# Antibody mutations at the surface of Ycf53

The target is Ycf53, an uncharacterized protein from the red alga Cyanidium caldarium. The site consists mostly of loops, where aromatic and aliphatic side chains lie among charged ones.

Target sequence: MNRIRFISLILNLDSCDSNIQEYSRLAYVHDLNKLMDENFVSLLLIILKLAKNSKRLQPTYHNVYLFNLLKSYALSEIDGYVLGHFSRGFVNTLMHYKNAQYETLESLLSANNFFEANKFTQQILLELAGEQSKQRNWMYFTDVHSINHQSVSDLNHLWELYSQGNFGFSIQKRIWISVNKNWKKFWKKIGWINSNSKWLKYPGEFMWAVNAPPGHLPLFNQLRGVYVLEFIFDYYL

Starting antibody Fv: VH: QVQLVQSGAEVKKPGASVKVSCETSGYTFTTYGISWVRQAPGHGLEWMGGIAAYFGDTNYAQKLQGRVTMTTDTSTSTAYMELRSLRSDDTAVYYCARDEWFSENDFDYWGQGTLVTVSS VL: DIQMTQSPSSVSASVGDRVTITCRASQGISSVLAWFQHKPGKAPKLLIYSASSLQSGVPSRFSGSGSGTDFTLTISSLQPEDFATYYCQQYLRWPLTFGQGTRLEIK

The predicted pose of the binder on its target:
């Protein structure tokens, strides 16, 4: 992968064909790190600013990763651009999400703090489901009807983007369908139960990193039944 | 008020079985699990296992695997622990405790304890 | 299995004293640790969860600290009702495990 190819990925100018979709996350990260120097970093910052102003840039898990990598260089020029142009977060800025809590969620996901991102996701869902769910600290079946589609879609989009396509309710739904909606096969495939079909102990037996099984995060407590998650899969995704 | 009320004390002979009940009230039974903890005379607390009330999923301590069965009856909001092939070193006070597998606040409410004495 | 080791095994102290009990985990458990008080003839009582969070209804003289492998329960001004055995417990992973206990005796 060369520098022109990475610029195309940031600007979303490459066609989404099968060859591009097969480019692995690890190969992308490895190749990108080899190409980075101070001049290329400065060029990428200028391109991102111009793309943001033109509204051509659509967030992808490739350009989300690149943006986070640029931030990790911790140069004063980088910090100035991030503060001035992406203070709400890369995805929030590009998508203009209305819920201010999604800025906090993006901050947690961008820091690879999947444990706190998961906890905050549960808090967001409870608040979206209404005051009774918030006070009870869990969502009763009828409460899920109060959540709007766009809020679930936006929340899921952040999880997909910051996990390089590995996490999110949409990934979980795809896996759930692939096992003919069989809940035990689904839980095993996403790594919520072990090979002996026993639930993992929260929090230490779950994986809080991007190398977890596809669909592992966000968690959703199934020990109160499957109906809320099933409704989310069927009606909001 | 959350309350866990256990069945009364039992005296058993070696080789017998015992089934201790834990009747809960003051919360929705299926939203939590129940763990069982015992204390032999002169010893500390020992976790025996637990059960998730909604699905009936269980986890048992390795040394008790094959001798213990934990169950629930959702119609009466009651958890049960059965220990088989009793030995004298199973003499202990047995406790049930409320447990939530997705929470950082475990064992917030306990039953009063059930003394099980195993003697020949 | 994560083993929990408490120190000391017992302590004698006077009313008003500051008492410290330590607990060490055999591997890192972050802050996923609870402290329990157990009096003879009574059920254990949760005092502290998440290493430092005080359970509702527990007097503020009780406090917890630590992260990783080393944890501390502190009673800032011992009261006569604090005579008990104290247990730490990890709840990070199955099986759940308790420390061996620390018996607190009032002089």
């Amino acid at each position: 992968m060369n520098r022109i190819r990475f610029i195309s990925l940031i600007l979303n100018l490459d066609s989404c064909d099968s060859n591009i979709q097969e480019y692995s996350r690890l190969a992308y990260v490895h190749d990108l790190n080899k190409l980075m120097d101070e001049n290329f970093v400065s060029l990428l910052l200028i391109i991102l600013k111009l793309a943001k102003n033109s509204k051509r840039l659509q967030p992808t898990y490739h350009n989300v990763y690149l943006f986070n990598l640029l931030k990790s260089y911790a140069l004063s020029e980088i910090d100035g651009y991030v503060l001035g142009h992406f203070s709400r977060g890369f995805v929030n800025t590009l998508m203009h999400y209305k819920n201010a809590q999604y800025e906090t969620l993006e901050s947690l996901l961008s820091a690879n703090n999947f444990f706190e991102a998961n906890k905050f996701t549960q808090q967001i869902l409870l608040e979206l489901a209404g005051e009774q769910s918030k006070q009870r600290n869990w969502m009763y079946f009828t409460d899920v009807h109060s959540i709007n589609h766009q809020s679930v879609s936006d929340l899921n989009h952040l999880w997909e983007l910051y996990s390089q396509g590995n996490f999110g309710f949409s990934i979980q739904k795809r896996i759930w369908i692939s096992v003919n909606k069989n809940w035990k096969k689904f839980w095993k495939k996403i790594g919520w139960i072990n090979s002996n079909s026993k639930w993992l102990k929260y929090p230490g037996e779950f994986m809080w990193a991007v190398n977890a099984p596809p669909g592992h995060l966000p968690l959703f407590n199934q020990l109160r039944g499957v109906y809320v998650l099933e409704f989310i899969f069927d009606y909001y995704l | 008020q959350v309350q866990l009320v256990q069945s009364g004390a039992e005296v058993k002979k070696p080789g017998a079985s015992v089934k201790v009940s834990c009747e809960t009230s003051g919360y929705t039974f299926t939203t939590y699990g129940i763990s069982w903890v015992r204390q032999a005379p002169g010893h500390g607390l020992e976790w025996m296992g637990g059960i998730a009330a909604y699905f009936g999923d269980t986890n048992y301590a390795q040394k008790l695997q094959g001798r213990v069965t934990m169950t629930t009856d959702t119609s009466t909001s009651t958890a049960y622990m059965e220990l088989r092939s009793l030995r004298s070193d199973d003499t202990a006070v047995y406790y049930c405790a409320r447990d939530e597998w997705f929470s950082e606040n475990d064992f917030d409410y306990w039953g009063q304890g059930t003394l099980v004495t195993v003697s020949s | 299995d994560i083993q929990m080791t408490q120190s000391p095994s017992s302590v004698s102290a006077s009313v008003g004293d500051r008492v410290t009990i330590t607990c060490r985990a055999s591997q890192g458990i972050s802050s996923v640790l609870a402290w329990f008080q157990h009096k003879p003839g009574k059920a254990p009582k949760l005092l502290i969860y998440s290493a430092s969070s005080l359970q509702s209804g527990v007097p503020s003289r009780f406090s917890g600290s630590g992260s990783g492998t080393d944890f501390t329960l502190t009673i800032s001004s011992l009261q006569p009702e604090d005579f008990a055995t104290y247990y730490c417990q990890q709840y990070l992973r199955w099986p759940l495990t308790f420390g061996q206990g620390t018996r607190l005796e009032i002089k």

None of these binders was made or tested, so all structures and binding effects are predictions. The prefixes H: and L: mark the antibody's heavy and light chains, and residues without a prefix belong to the target. Numbering is sequential along each chain. Each mutant was built on and compared with the current lead, the best design up to that point.

1. L:Trp94Tyr changed a CDR-L3 tryptophan that lay against Lys201 and hydrogen-bonded to the backbone of Trp199. The mutant was predicted to bind better and became the current lead. The tyrosine kept the Lys201 contact and a main-chain hydrogen bond to Glu205, and it both packed against Trp199 and hydrogen-bonded to it. The smaller ring may have fitted this loop better, although a new salt bridge between H:Asp57 and Lys184 could also have contributed.

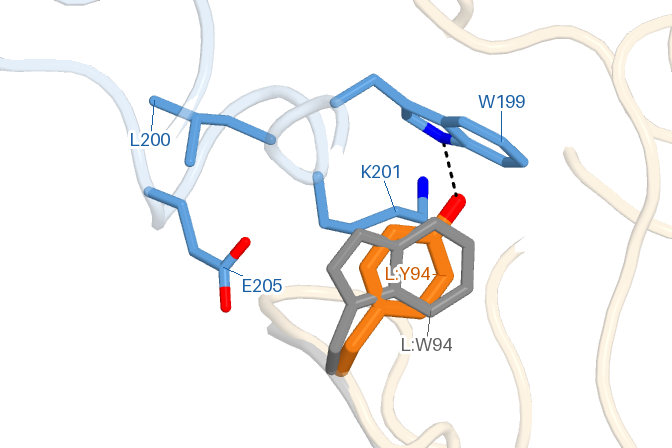
L:Trp94Tyr, with the old side chain in gray, the new one in orange and target residues Trp199, Leu200, Lys201 and Glu205 in blue. Only one of the repeated predictions is pictured each time, with dashes for its possible hydrogen bonds; the text follows the consensus of the predictions, so the two can differ.

2. H:Thr28Phe + H:Trp101Asp + L:Tyr94Gln altered three loops. H:Thr28 in CDR-H1 had grazed Trp138, H:Trp101 in CDR-H3 had rested on Trp199 and Leu223, and L:Tyr94 had engaged Trp199, Lys201 and Glu205. This mutant was expected to be a far weaker binder and was dropped. It could not be placed reliably on the target. Exchanging two interface rings for polar groups probably removed important packing, but no single mutation could be blamed.

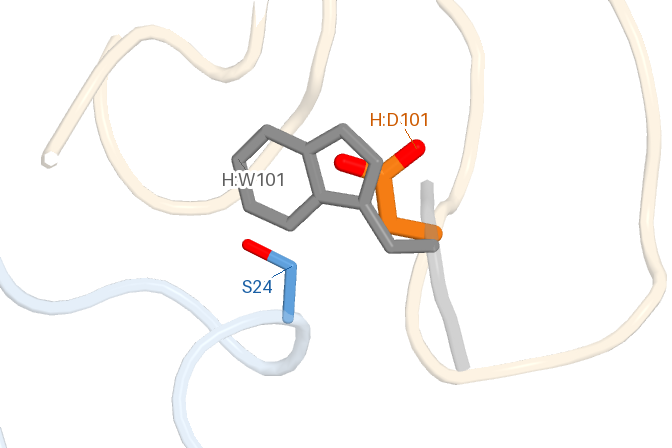
H:Trp101Asp, with the old binder laid onto the new pose and target Ser24 drawn.

3. H:Trp101Tyr put a smaller ring in place of the tryptophan touching Trp199 and Leu223. Predicted binding was about the same, and the tryptophan stayed. Tyrosine reached both partners, which suggested that another aromatic side chain could supply this packing.

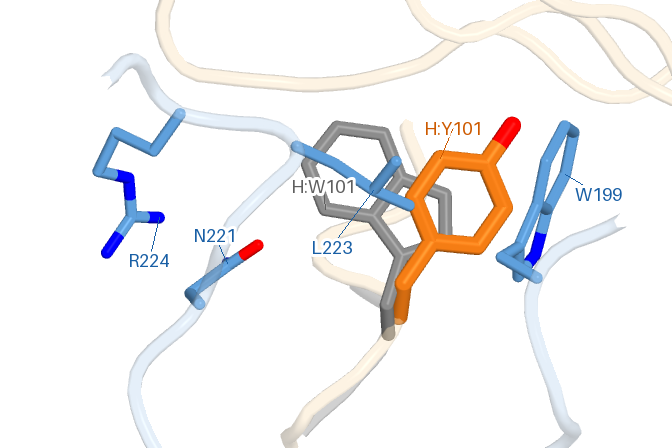
H:Trp101Tyr beside target Trp199, Asn221, Leu223 and Arg224.

4. H:Thr31Val + H:Ala52Ser + L:Leu92Asn replaced a CDR-H1 threonine against Trp138 and Arg224, a CDR-H2 alanine against Trp199 and Leu223, and a CDR-L3 leucine against Gly204. Together they were predicted to strengthen binding, and all were carried forward. H:Val31 preserved the threonine's contacts, while H:Ser52 touched only Leu223. H:Trp101 gained a hydrogen bond to the Leu200 backbone. L:Asn92 kept the main-chain hydrogen bond with Gly204 and added one from its side chain. An amide suits exposed backbone, but its share of the gain could not be isolated.

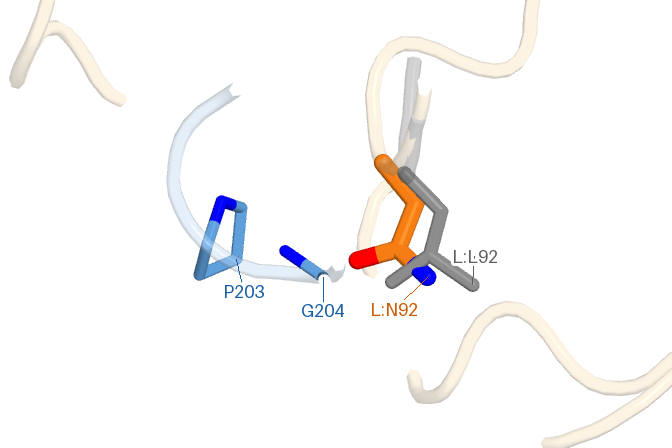
L:Leu92Asn next to target Pro203 and Gly204.

5. H:Gly50Met added a side chain at a CDR-H2 position with no lasting target contact. The mutation was expected to make little difference and was not kept. Methionine found no stable partner on the target either, which probably explained the result.

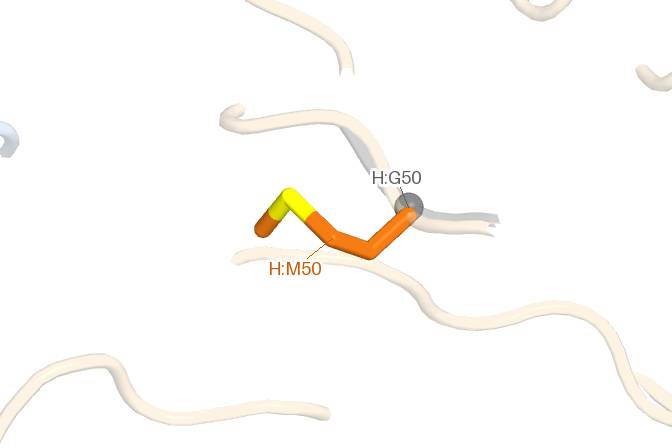
H:Gly50Met, with no target residue near enough to be drawn.

6. H:Val31Tyr enlarged a residue that touched Trp138 and Arg224 and hydrogen-bonded to the latter through its backbone. The mutant was predicted to bind about as well as the current lead, so valine remained. Tyrosine made the same contacts. A main-chain bond needs no particular side chain, which may be why the extra bulk mattered little.

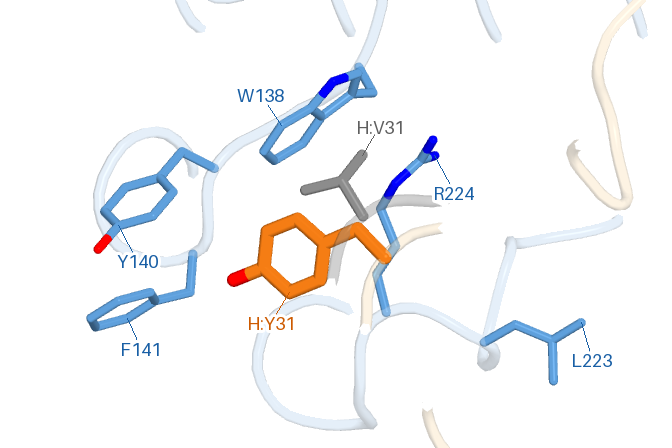
H:Val31Tyr among target Trp138, Tyr140, Phe141, Leu223 and Arg224.

7. H:Gly50Trp returned to the CDR-H2 glycine that lacked a steady target partner. It was expected to help slightly, and this mutant became the current lead. The tryptophan reached Leu223. Its broad, rigid ring plausibly covered hydrophobic surface on which the flexible methionine had not settled.

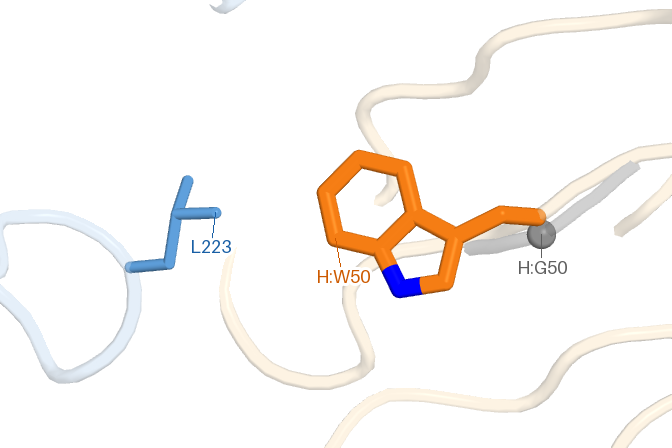
H:Gly50Trp with target Leu223.

8. H:Phe102Trp enlarged the CDR-H3 ring that sat against Tyr202, Leu219, Phe220 and Asn221. Predicted binding hardly moved, and the mutation was set aside. Tryptophan kept those partners and added Trp192, Trp199 and Phe206, but H:Tyr54 and H:Phe55 lost touch with Leu223. Gains in one loop may have been offset by losses in another.

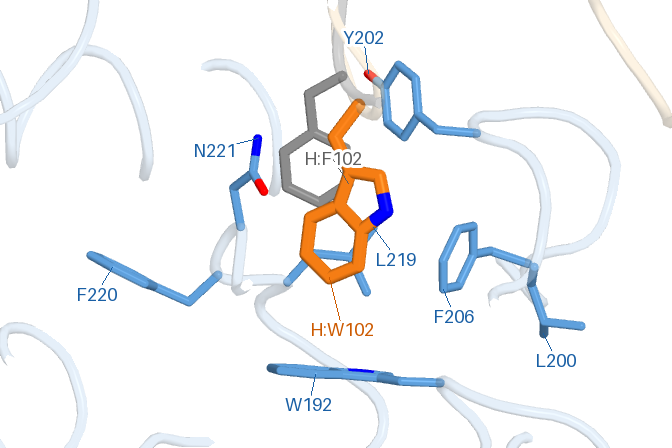
H:Phe102Trp among target Trp192, Tyr202, Phe206, Leu219, Phe220 and Asn221.

9. H:Phe102Ile swapped the same ring, with the same neighbors, for a branched aliphatic group. It was expected neither to help nor to hurt, leaving the current lead in place. Isoleucine held on to Tyr202, Leu219 and Asn221 but not Phe220. This pocket apparently did not require an aromatic residue.

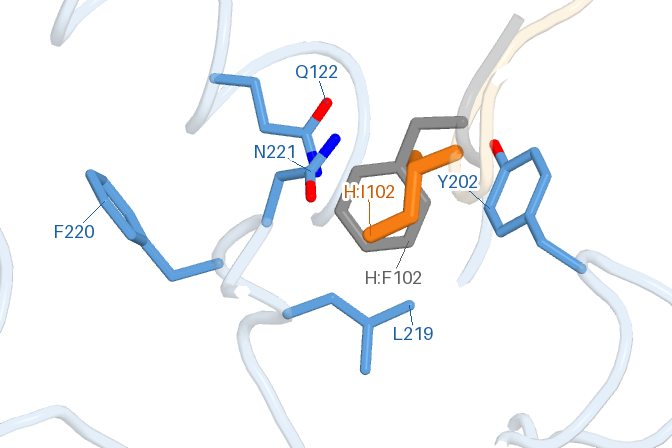
H:Phe102Ile near target Gln122, Tyr202, Leu219, Phe220 and Asn221.

10. L:Arg93Thr shortened a CDR-L3 residue that lay along Gly204 and Glu205 and hydrogen-bonded to the Gly204 backbone. No clear change in binding was predicted, and arginine was retained. Threonine kept the packing without the hydrogen bond, so that bond and the positive charge seemed to add little on balance.

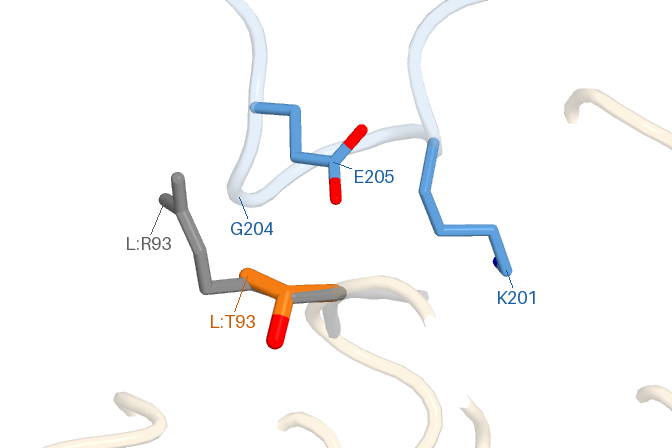
L:Arg93Thr alongside target Lys201, Gly204 and Glu205.

11. H:Phe102Leu placed leucine where phenylalanine had met Tyr202, Leu219, Phe220 and Asn221. The mutant was predicted to bind slightly better and took over as the current lead. Leucine touched the same residues as isoleucine had, so its own contacts did not explain the difference. Its shape may have let CDR-H3 settle more favorably, since H:Glu100 gained a hydrogen bond to Asn221 and packing against Arg224.

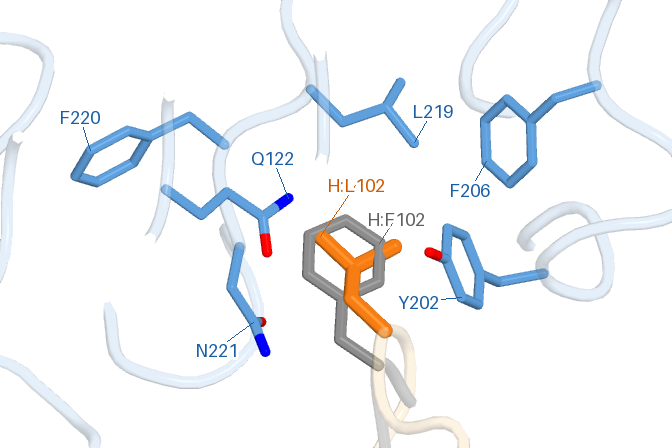
H:Phe102Leu amid target Tyr202, Phe206, Leu219, Phe220 and Asn221.

12. H:Trp101Leu removed a ring that by now contacted Trp192, Trp199, Phe206, Asn221 and Leu223 and donated a hydrogen bond to the Leu200 backbone. The mutation was predicted to weaken binding and was rejected. Leucine reached only Leu223, and H:Glu100 lost its recently gained contacts. Given that tyrosine had been tolerated in an earlier lead, this position seemed to need a large, flat side chain to span its aromatic surroundings.

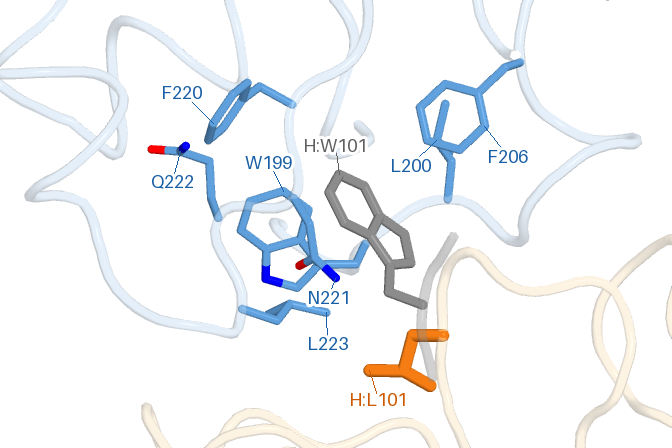
H:Trp101Leu with target Trp199, Leu200, Phe206, Asn221 and Leu223.

13. H:Phe55Leu + H:Glu100Gln + L:Leu96Glu changed a CDR-H2 ring on Trp187 and Leu223, the CDR-H3 glutamate bonded to Asn221 and Arg224, and a CDR-L3 leucine against Lys201. The combination was expected to leave binding roughly unchanged and was not adopted. H:Leu55 kept only Leu223, and H:Gln100 merely brushed Arg224, without the glutamate's salt bridge. L:Glu96 touched Lys201 but formed no ion pair. New packing of H:Leu102 against Phe206 and Phe220 may have compensated, though the individual effects remained unresolved.

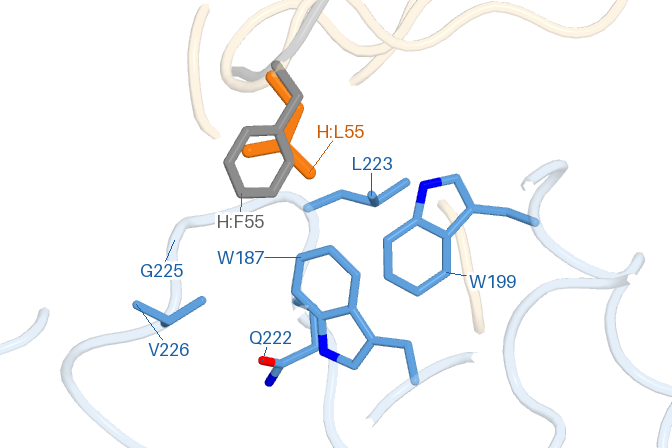
H:Phe55Leu near target Trp187, Trp199, Gln222 and Leu223.

14. H:Tyr54Trp widened the CDR-H2 ring lying over Leu223, Arg224 and Gly225. Predicted binding stayed level, and tyrosine was kept. Tryptophan covered the same stretch, so the larger ring apparently found nothing more to engage.

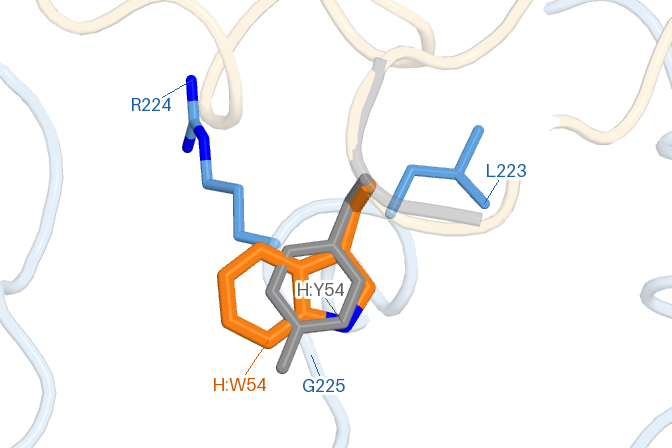
H:Tyr54Trp beside target Leu223, Arg224 and Gly225.

The best design overall was mutant 11, which carried H:Thr31Val + H:Gly50Trp + H:Ala52Ser + H:Phe102Leu + L:Leu92Asn + L:Trp94Tyr. It was expected to be a far stronger binder than the starting antibody, and its interface was modelled with confidence.

Final sequence: VH: QVQLVQSGAEVKKPGASVKVSCETSGYTFTVYGISWVRQAPGHGLEWMGWISAYFGDTNYAQKLQGRVTMTTDTSTSTAYMELRSLRSDDTAVYYCARDEWLSENDFDYWGQGTLVTVSS VL: DIQMTQSPSSVSASVGDRVTITCRASQGISSVLAWFQHKPGKAPKLLIYSASSLQSGVPSRFSGSGSGTDFTLTISSLQPEDFATYYCQQYNRYPLTFGQGTRLEIK

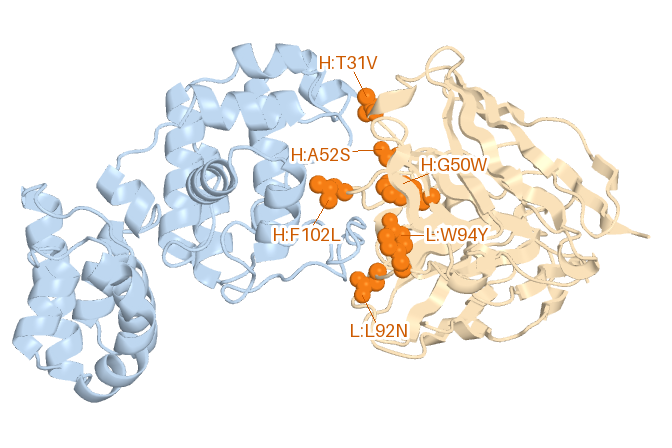
The whole final complex, with the target in pale blue, the binder in pale orange and side chains that differ from the start as orange spheres.

For this target, the predictions favored a hydrophobic CDR-H3, with a large aromatic at H:101 against Trp192, Trp199 and Phe206. The neighboring H:102 accepted several hydrophobic shapes against Tyr202 and Leu219, with leucine narrowly ahead. In CDR-H2, rings at H:50, H:54 and H:55 gathered around Leu223, and tryptophan at H:50 gave a small predicted benefit.

Along Lys201 to Glu205, the predictions preferred tyrosine to tryptophan at L:94 and, as part of a combined change, favored asparagine at L:92 facing the Gly204 backbone. Glutamates at H:100 and H:104 paired with Arg224 and Lys119, although neither was shown to be essential. Extra bulk at H:31, H:54 or H:102 brought no predicted gain. The main thing to avoid was losing the aromatic ring at H:101, whether alone or together with the one at L:94.